Q: What surface does this nanobody cover on its target, a TetR family transcriptional regulator from Actinomycetes?

The target sequence is: MTNQTGRRRAPAMSPEQRREMIVRAALPLVVEYGTSVTTAQVARAAGIGEGTVFRAFGDKDALLAACMAEALRPDDTLAHVSAISLDLPLAERLVEASEALRGYLARMGAVAGALATSGGLRRPPASHDTTGERPESHDTTGERPASQGAPGERAVSGREASMAASREALAVLFEPERDRLRLDPERLAEAFQFMVMAAGRGPSPLGSEELVELFLHGALTGGERP

The starting nanobody is: QVQLVESGGGLVQAGGSLRLSCTASGRTSSIRQSAWFRQAPGKEREFLATVIWKYDVAYYMDSVKGRFTISRDKGKNTVYLQMDSLKPEDTAVYYCTAVLSGRGATRYWGQGTQVTVSS

Co-folded model of the target and the binder:
């Protein structure tokens, strides 16, 4: 019941909303501290008691696994790319997009490292069944997960749509200059995405400004030069 | 000359819901991308959510994920923002944006609609 002094009861947070809130608070800490992060640190950052963190996840390894699952989602990167102002010059739009993509890759790599070192052994999934048809074992342990079948098919389809939407969001960044492009925005967006993903590798990685400058000398007609 | 007109704003109690609509008129080009932003008094404009029209794929910032839903209706050239579990801190002017396909593409902005969430 709402108090007449203007105070009201906040709606209770669902277990899923609570887990998401905790993961959101934990991700920066995992990036900073790796496997040294503690549930107490996460609880403090989230503004809740440590017992609540424990009830939501069970243990630190489960919390870290949830952080990795969240880190693998590209949603925040595509949201940031989608917010880039088209009034900026093309080079500046692409530098912002490159920085967003690099931030995602760095965060994913840091979280993945934390999971690998925490001793959660996740054996690489066996790539199975292409090795000569052994009849599948139909162990009837019932609870074994629905790791085969429809969910896998659905996940693959969702990934394809997500990848295509990612390319479309990047392609929008090229549209204002369509009349000056050597290739369609969709093709340039795909090429740009792969170059950014690869550019952080090797002994002398390119910065976003260097990468964009090289990319645009090939992408624009007339060879724009500063 | 594309115009975006938002509607559906208003006053609502905390915990309530509103549905914003934003309709594109003028040009008949297909919409490629829509997004919603908001700006609270004294704060910078905040991106909330976007939808990629071709694939009907939506993305959300953490502040609204799970509470807000963006969707689109191609037949009406309209994008929606369903806002559930509203909080006083959601009080702001809400703006829709769109990028259309075709020559001279730019991001069009609506004039905004006020949403006020009372305690």
């Amino acid at each position: 019941m709402t108090n007449q002094t203007g105070r009201r009861r906040a709606p209770a947070m669902s277990p899923e909303q609570r887990r998401e809130m905790i993961v959101r608070a934990a991700l920066p800490l995992v990036v900073e501290y790796g496997t040294s992060v503690t549930t107490a640190q996460v609880a403090r950052a989230a503004g809740i008691g440590e017992g609540t963190v424990f009830r939501a996840f069970g243990d630190k390894d489960a919390l870290l696994a949830a952080c990795m699952a969240e880190a693998l989602r590209p949603d925040d990167t595509l949201a940031h790319v989608s917010a880039i102002s088209l009034d900026l010059p093309l080079a500046e739009r692409l530098v912002e997009a490159s920085e967003a993509l690099r931030g995602y890759l760095a965060r994913m790599g840091a979280v993945a490292g934390a999971l690998a070192t925490s001793g959660g052994l996740r054996r690489p999934p066996a790539s199975h069944d292409t090795t000569g048809e052994r009849p599948e074992s139909h162990d009837t342990t019932g609870e074994r997960p629905a790791s085969q079948g429809a969910p896998g098919e659905r996940a693959v389809s969702g990934r394809e749509a997500s990848m295509a939407a990612s390319r479309e969001a990047l392609a929008v960044l090229f549209e204002p200059e369509r009349d000056r492009l050597r290739l369609d925005p969709e093709r340039l967006a795909e090429a740009f995405q792969f170059m950014v993903m690869a550019a952080g590798r090797g002994p002398s990685p390119l910065g976003s400004e260097e990468l964009v400058e090289l990319f645009l000398h090939g992408a624009l007609t007339g060879g724009e030069r500063p | 000359q594309v115009q975006l007109v938002e509607s559906g704003g208003g006053l609502v109690q905390a915990g309530g819901s509103l549905r914003l609509s934003c309709t594109a008129s003028g040009r008949t080009s297909s919409i490629r991308q829509s997004a919603w932003f908001r700006q609270a008094p004294g704060k910078e404009r905040e991106f909330l959510a976007t939808v990629i029209w071709k694939y009907d794929v939506a993305y959300y910032m953490d502040s609204v994920k799970g509470r807000f839903t963006i969707s689109r209706d191609k037949g009406k050239n309209t994008v929606y923002l369903q806002m559930d579990s509203l909080k006083p801190e959601d009080t702001a002017v809400y703006y829709c944006t769109a990028v259309l396909s075709g020559r001279g593409a730019t991001r069009y902005w609506g004039q905004g609609t006020q949403v006020t969430v009372s305690s």

A: It covers a mostly helical surface, with one stretch running from the target's Asp75 to Leu86 and another from Ala161 to Glu186. Alanines, leucines and a valine offer nonpolar patches, flanked by acidic side chains. The nanobody meets them with all three CDR loops and part of its framework. Numbering is sequential along each chain, not by an antibody scheme.

The structures and binding outcomes here are all computed, with no affinity measurement behind them. Each mutant is compared with the baseline, the best design up to that point.

Q: What does Gly102Tyr do in the nanobody's CDR3?

A: Its predicted effect is negative. Gly102 only grazes the target's Glu175, and with tyrosine the complex cannot be placed reliably. The loop may need glycine's flexibility or small size, but the contacts cannot settle that.

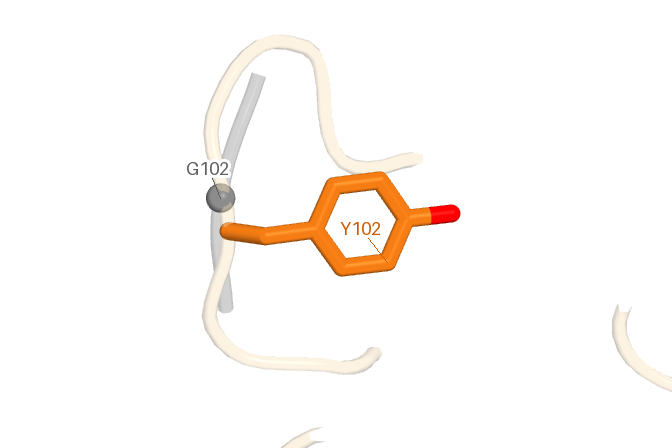
Gly102Tyr, with no target residue near enough to draw; close-ups show the old side chain in gray, the new in orange and the target in blue. In every panel, a dashed line is a polar contact in that particular model; the description keeps to bonds found in a majority of the models.

Q: And Gln33Arg, in CDR1?

A: The predicted effect is strongly negative. Gln33 lies against the target's Ser82 and hydrogen-bonds to it. The mutant has no dependable binding geometry, so it is only an inference that a longer, charged side chain fits this spot poorly.

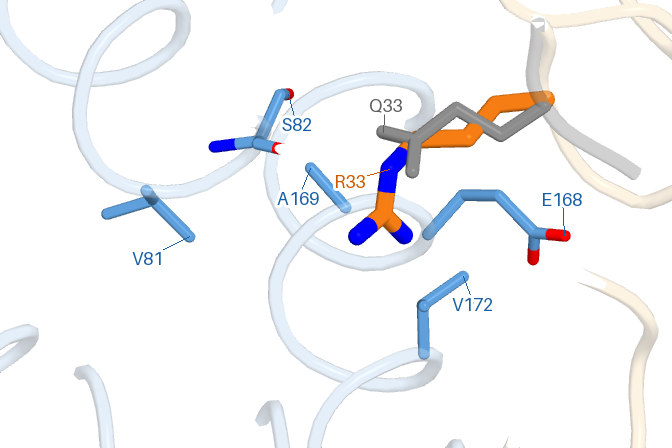
Gln33Arg laid onto the baseline's pose, near the target's Ser82, Glu168 and Val172.

Q: What about its neighbor, with Arg32Tyr?

A: This change also has a large negative predicted effect. Arg32 forms salt bridges with the target's Glu168, Glu175 and Glu186, although the like-charged Arg178 is close. Tyrosine brings no positive charge to that acidic cluster, which may be why the mutant's placement becomes uncertain.

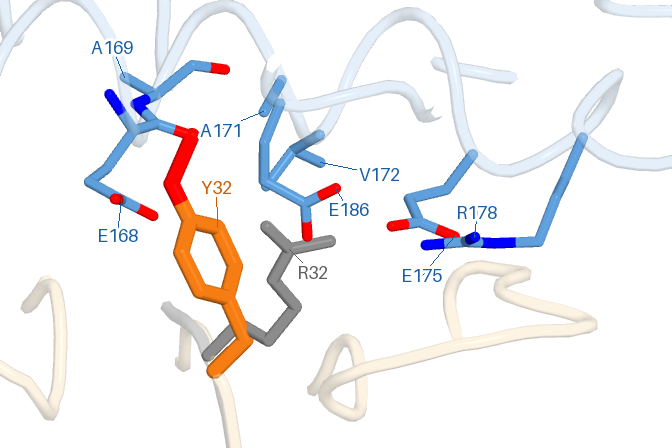
Arg32Tyr beside the target's Glu168, Glu175, Arg178 and Glu186.

Q: How does Arg107Gln fare in CDR3?

A: The predicted effect is positive, and this mutant becomes the baseline. Arg107 hydrogen-bonds to the backbone of the target's Ser82, whereas Gln107 merely brushes Leu86. Elsewhere, the nanobody's Phe47 gains contact with Ser82, and its Tyr55 with Ala161. Giving up that hydrogen bond may let the whole nanobody settle more comfortably, since the glutamine itself adds little.

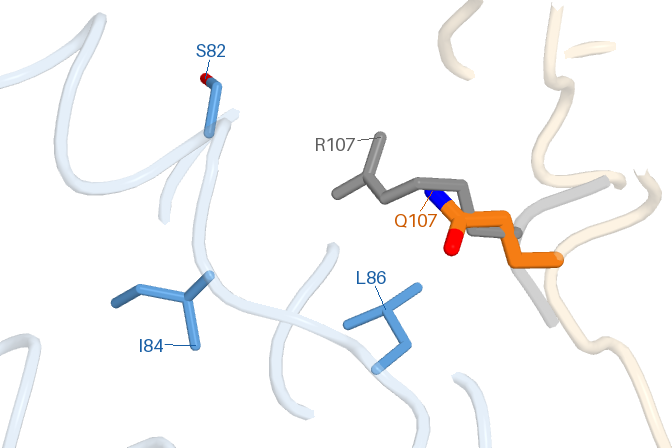
Arg107Gln near the target's Ser82, Ile84 and Leu86.

Q: With Gln107 in place, what comes of Gln33Leu?

A: The predicted effect is about neutral, so Gln33 stays. In this baseline it hydrogen-bonds to the target's Ser82 and touches Val172. Leucine rests against both without the bond, while the nanobody loses Tyr55's contact with Ala161 and Asp62's salt bridge to Arg24. Nonpolar contact seems able to stand in for the hydrogen bond.

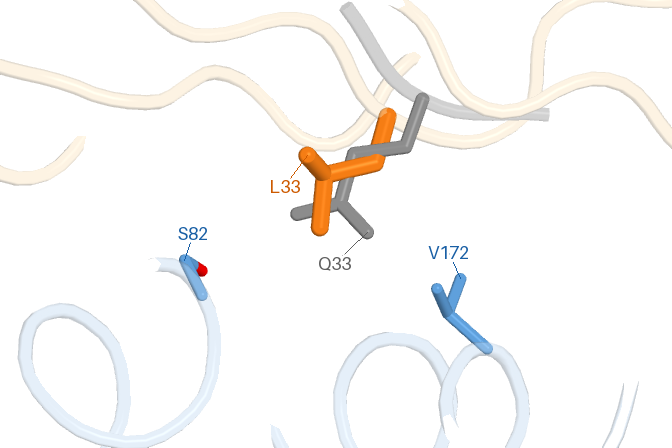
Gln33Leu with the target's Ser82 and Val172.

Q: What happens with Ser101Asn, in CDR3?

A: Here the predicted effect is negative. Ser101 makes only slight contact with the target's Glu175, and asparagine keeps no lasting hold on the target. So small a difference in contacts does not explain the result.

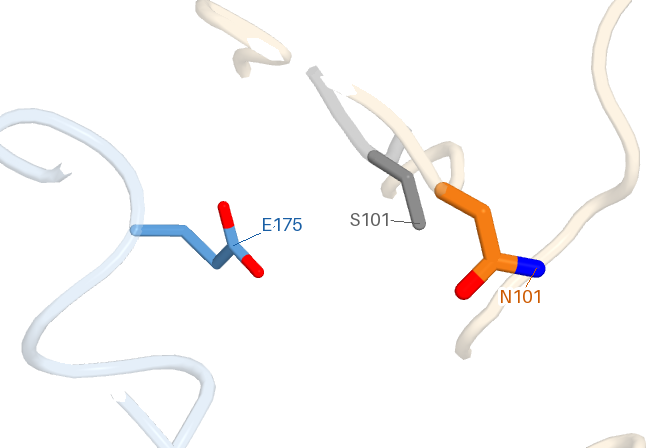
Ser101Asn near the target's Glu175.

Q: Back in CDR1, what does Arg32Asn do?

A: It has a strongly negative predicted effect. Asparagine is polar, but short and uncharged, so it cannot reproduce arginine's salt bridges to the target's glutamates. No trustworthy arrangement of the complex emerges, suggesting that polarity alone is not enough here.

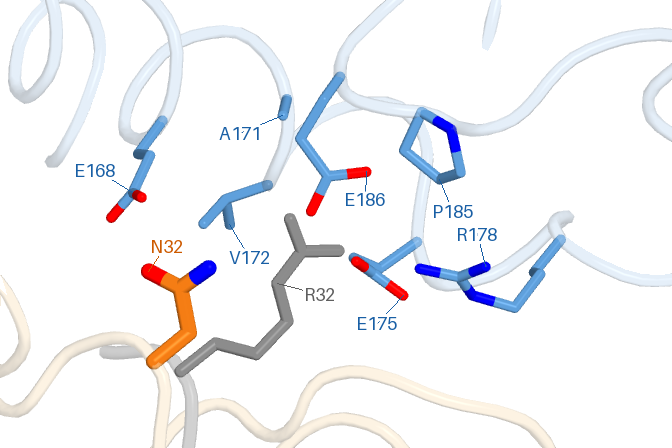
Arg32Asn among the target's Glu168, Glu175, Arg178 and Glu186.

Q: And the charge reversal Arg103Glu, in CDR3?

A: The predicted effect comes out negative. Arg103 forms a salt bridge with the target's Asp179, while glutamate finds no stable partner. An attraction is lost, and the new negative charge probably keeps away from the aspartate.

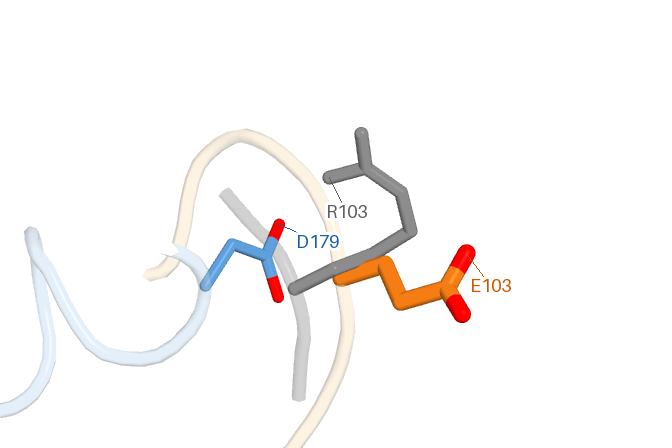
Arg103Glu near the target's Asp179.

Q: How does Gln33Arg behave now that the baseline carries Gln107?

A: The predicted effect is again negative, though less severe. Arginine touches the target's Ser82 and hydrogen-bonds to its backbone, but gives up glutamine's contact with Val172, and the nanobody shifts. Its Tyr55 trades Ala161 for Glu168, and its Lys65 loses a salt bridge to Asp76. Accommodating the long side chain appears to disturb the wider interface.

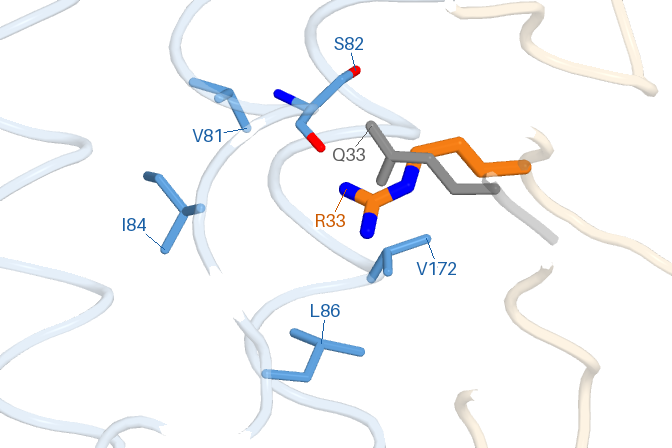
Gln33Arg with the target's Ser82, Leu86 and Val172.

Q: Turning to CDR2, what about Tyr55Phe?

A: Removing the hydroxyl has a negative predicted effect. Tyr55 lies across the target's Ala161, Ala164 and Ala165, and phenylalanine no longer reaches Ala161. The nanobody also loses Met61's contact with His80 and Lys65's bridge to Asp76. Tyrosine's full length may help seat the binder along this helix.

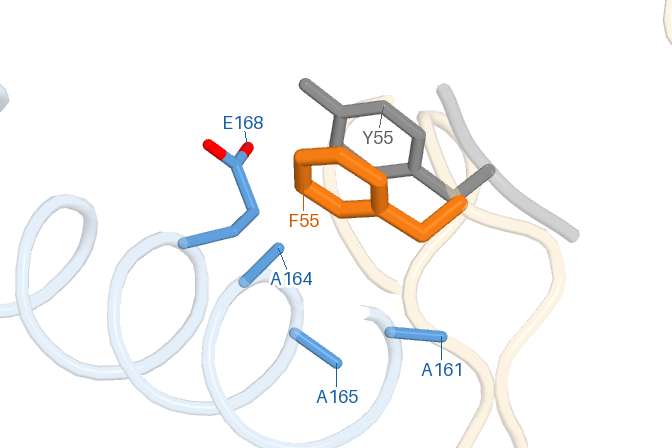
Tyr55Phe beside the target's Ala161, Ala164 and Ala165.

Q: What does Arg32His give in CDR1?

A: A large negative predicted effect, with the binding geometry left unresolved. Histidine is shorter than arginine and mostly uncharged at neutral pH, so it is probably a poor partner for the target's Glu168, Glu175 and Glu186.

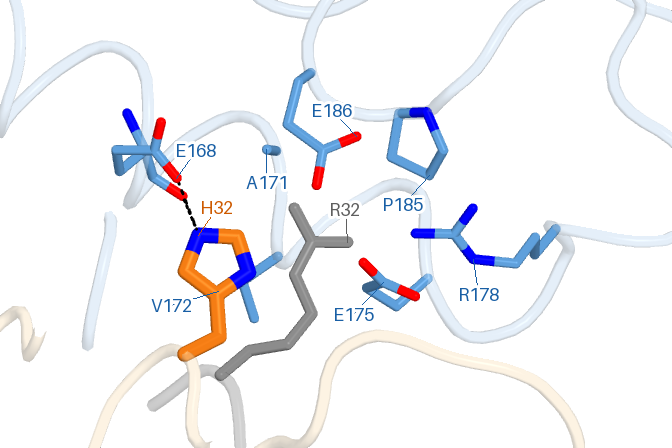
Arg32His near the target's Glu168, Glu175 and Glu186.

Q: How about Val99Leu, in CDR3?

A: For this mutant the predicted effect is negative. Both side chains touch the target's Leu86 and Val172, but the nanobody loses Ile52's contact with Ala169 and Asp62's bridge to Arg24. The larger leucine gains no new partner and may nudge the surfaces apart.

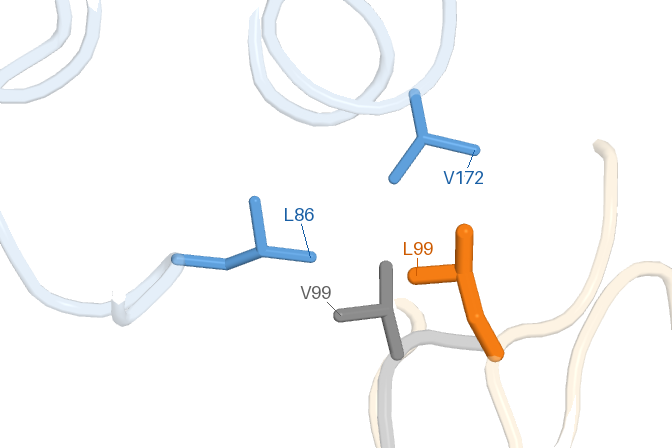
Val99Leu against the target's Leu86 and Val172.

Q: What follows from Tyr59Leu, in CDR2?

A: A negative predicted effect. Tyr59 rests on the target's Asp75, Leu78 and Ala79, and in this baseline it hydrogen-bonds to the backbone of Ser166. Leucine keeps the close contacts but cannot make that bond, which may have tied the two target stretches to the binder. The nanobody's Ile52 and Tyr55 also lose touch with Ala169 and Ala161, respectively.

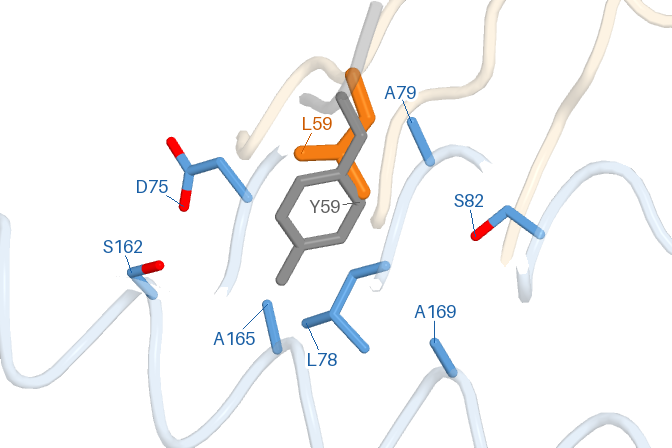
Tyr59Leu with the target's Asp75, Leu78 and Ala79.

Q: And Tyr55Leu, in the same loop?

A: The predicted effect is strongly negative. Leucine keeps the target's Ala164 and Ala165 but swaps Ala161 for Glu168. Although the nanobody's Arg32 gains contact with Glu186, its Ile52 parts from Ala169, Val57 from Ala165 and Met61 from His80. Since phenylalanine costs less, a flat ring seems to suit this alanine-rich surface.

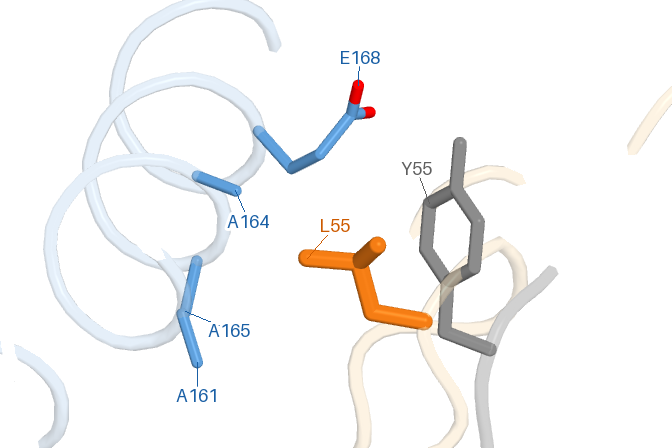
Tyr55Leu by the target's Ala161, Ala164, Ala165 and Glu168.

Q: What does Ile52Arg do, also in CDR2?

A: Its predicted effect is large and negative. Ile52 nestles against the target's Ala165, Glu168 and Ala169, and the mutant cannot be positioned with any certainty. Despite the nearby glutamate, this site probably calls for a compact nonpolar group.

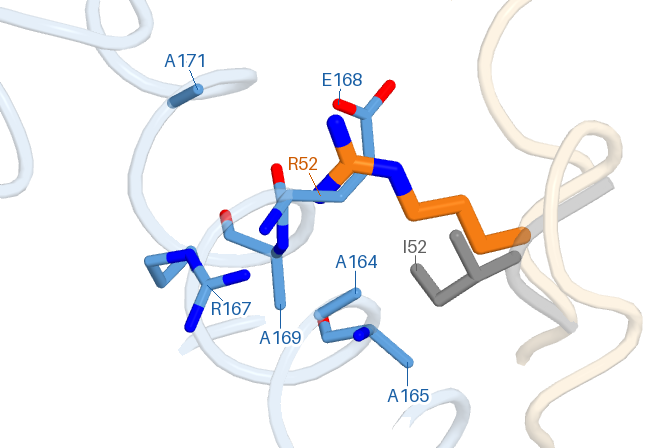
Ile52Arg laid onto the baseline's pose, near the target's Ala165, Glu168 and Ala169.

Q: How does Tyr59Phe turn out?

A: The predicted effect is negative. The ring still touches the target's Asp75 and Leu78, but loses Ala79 and the hydrogen bond to Ser166. The nanobody's Tyr55 also leaves Ala161, and its Met61 leaves His80. Both leucine and phenylalanine fall short here, which points to the hydroxyl as the useful feature.

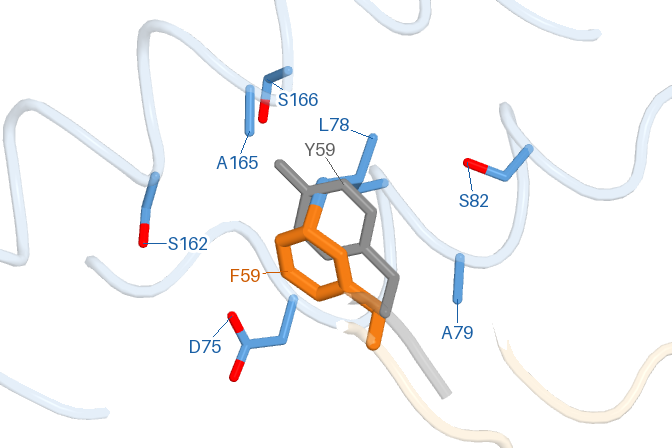
Tyr59Phe with the target's Asp75, Leu78, Ala79 and Ser166.

Q: And Arg32Lys, in CDR1?

A: This change has a positive predicted effect and joins the baseline. Lysine keeps the salt bridges to the target's Glu168, Glu175 and Glu186, still lies along Glu175, and remains near Arg178. The nanobody's Thr106 newly touches Glu175 and Pro176. Position 32's own contacts do not explain the gain, but a slimmer positive group may let CDR3 settle closer.

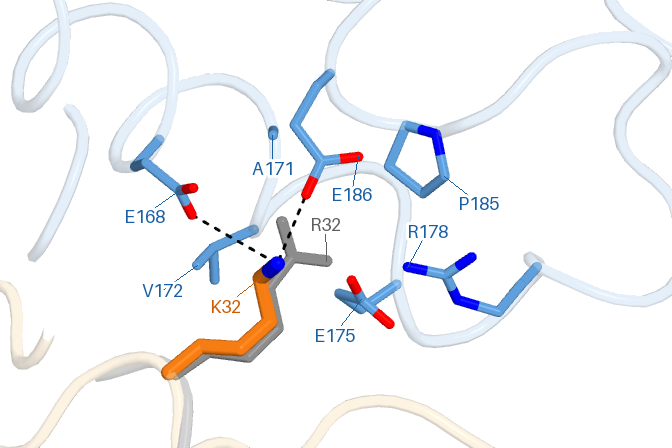
Arg32Lys among the target's Glu168, Glu175, Arg178 and Glu186.

Q: Which design is best overall?

A: The nanobody carrying Arg107Gln and Arg32Lys. Its predicted binding is far better than that of the starting design, and its interface is modelled with confidence.

Its sequence is: QVQLVESGGGLVQAGGSLRLSCTASGRTSSIKQSAWFRQAPGKEREFLATVIWKYDVAYYMDSVKGRFTISRDKGKNTVYLQMDSLKPEDTAVYYCTAVLSGRGATQYWGQGTQVTVSS

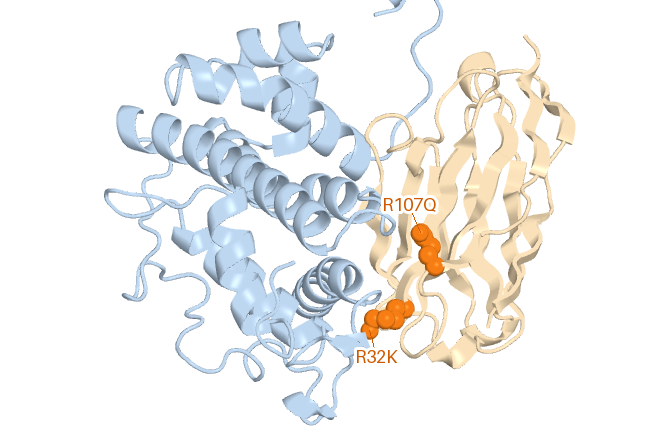
The whole final complex, with the target pale blue, the nanobody pale orange and the changed side chains as orange spheres.

Q: So what does this target want from a binder?

A: The predictions favor a long, positively charged side chain at binder position 32, facing the target's Glu168, Glu175 and Glu186. Lysine does best, arginine serves, and tyrosine, asparagine and histidine do much worse. The binder's Arg103 likewise suits the target's Asp179 better than an acid does.

On the nonpolar patches, they favor a close fit: the binder's Ile52 against Ala165 and Ala169, Val99 against Leu86 and Val172, and Tyr55 along the alanine-rich helix. Position 59 also prefers tyrosine, whose hydroxyl can reach the backbone of the target's Ser166.

Near the target's Ser82, uncharged side chains are favored, with glutamine or leucine at binder position 33 and glutamine at 107. The things to avoid are arginine at those positions or at 52, replacing either tyrosine with phenylalanine or leucine, and the larger side chains tried at 99, 101 and 102.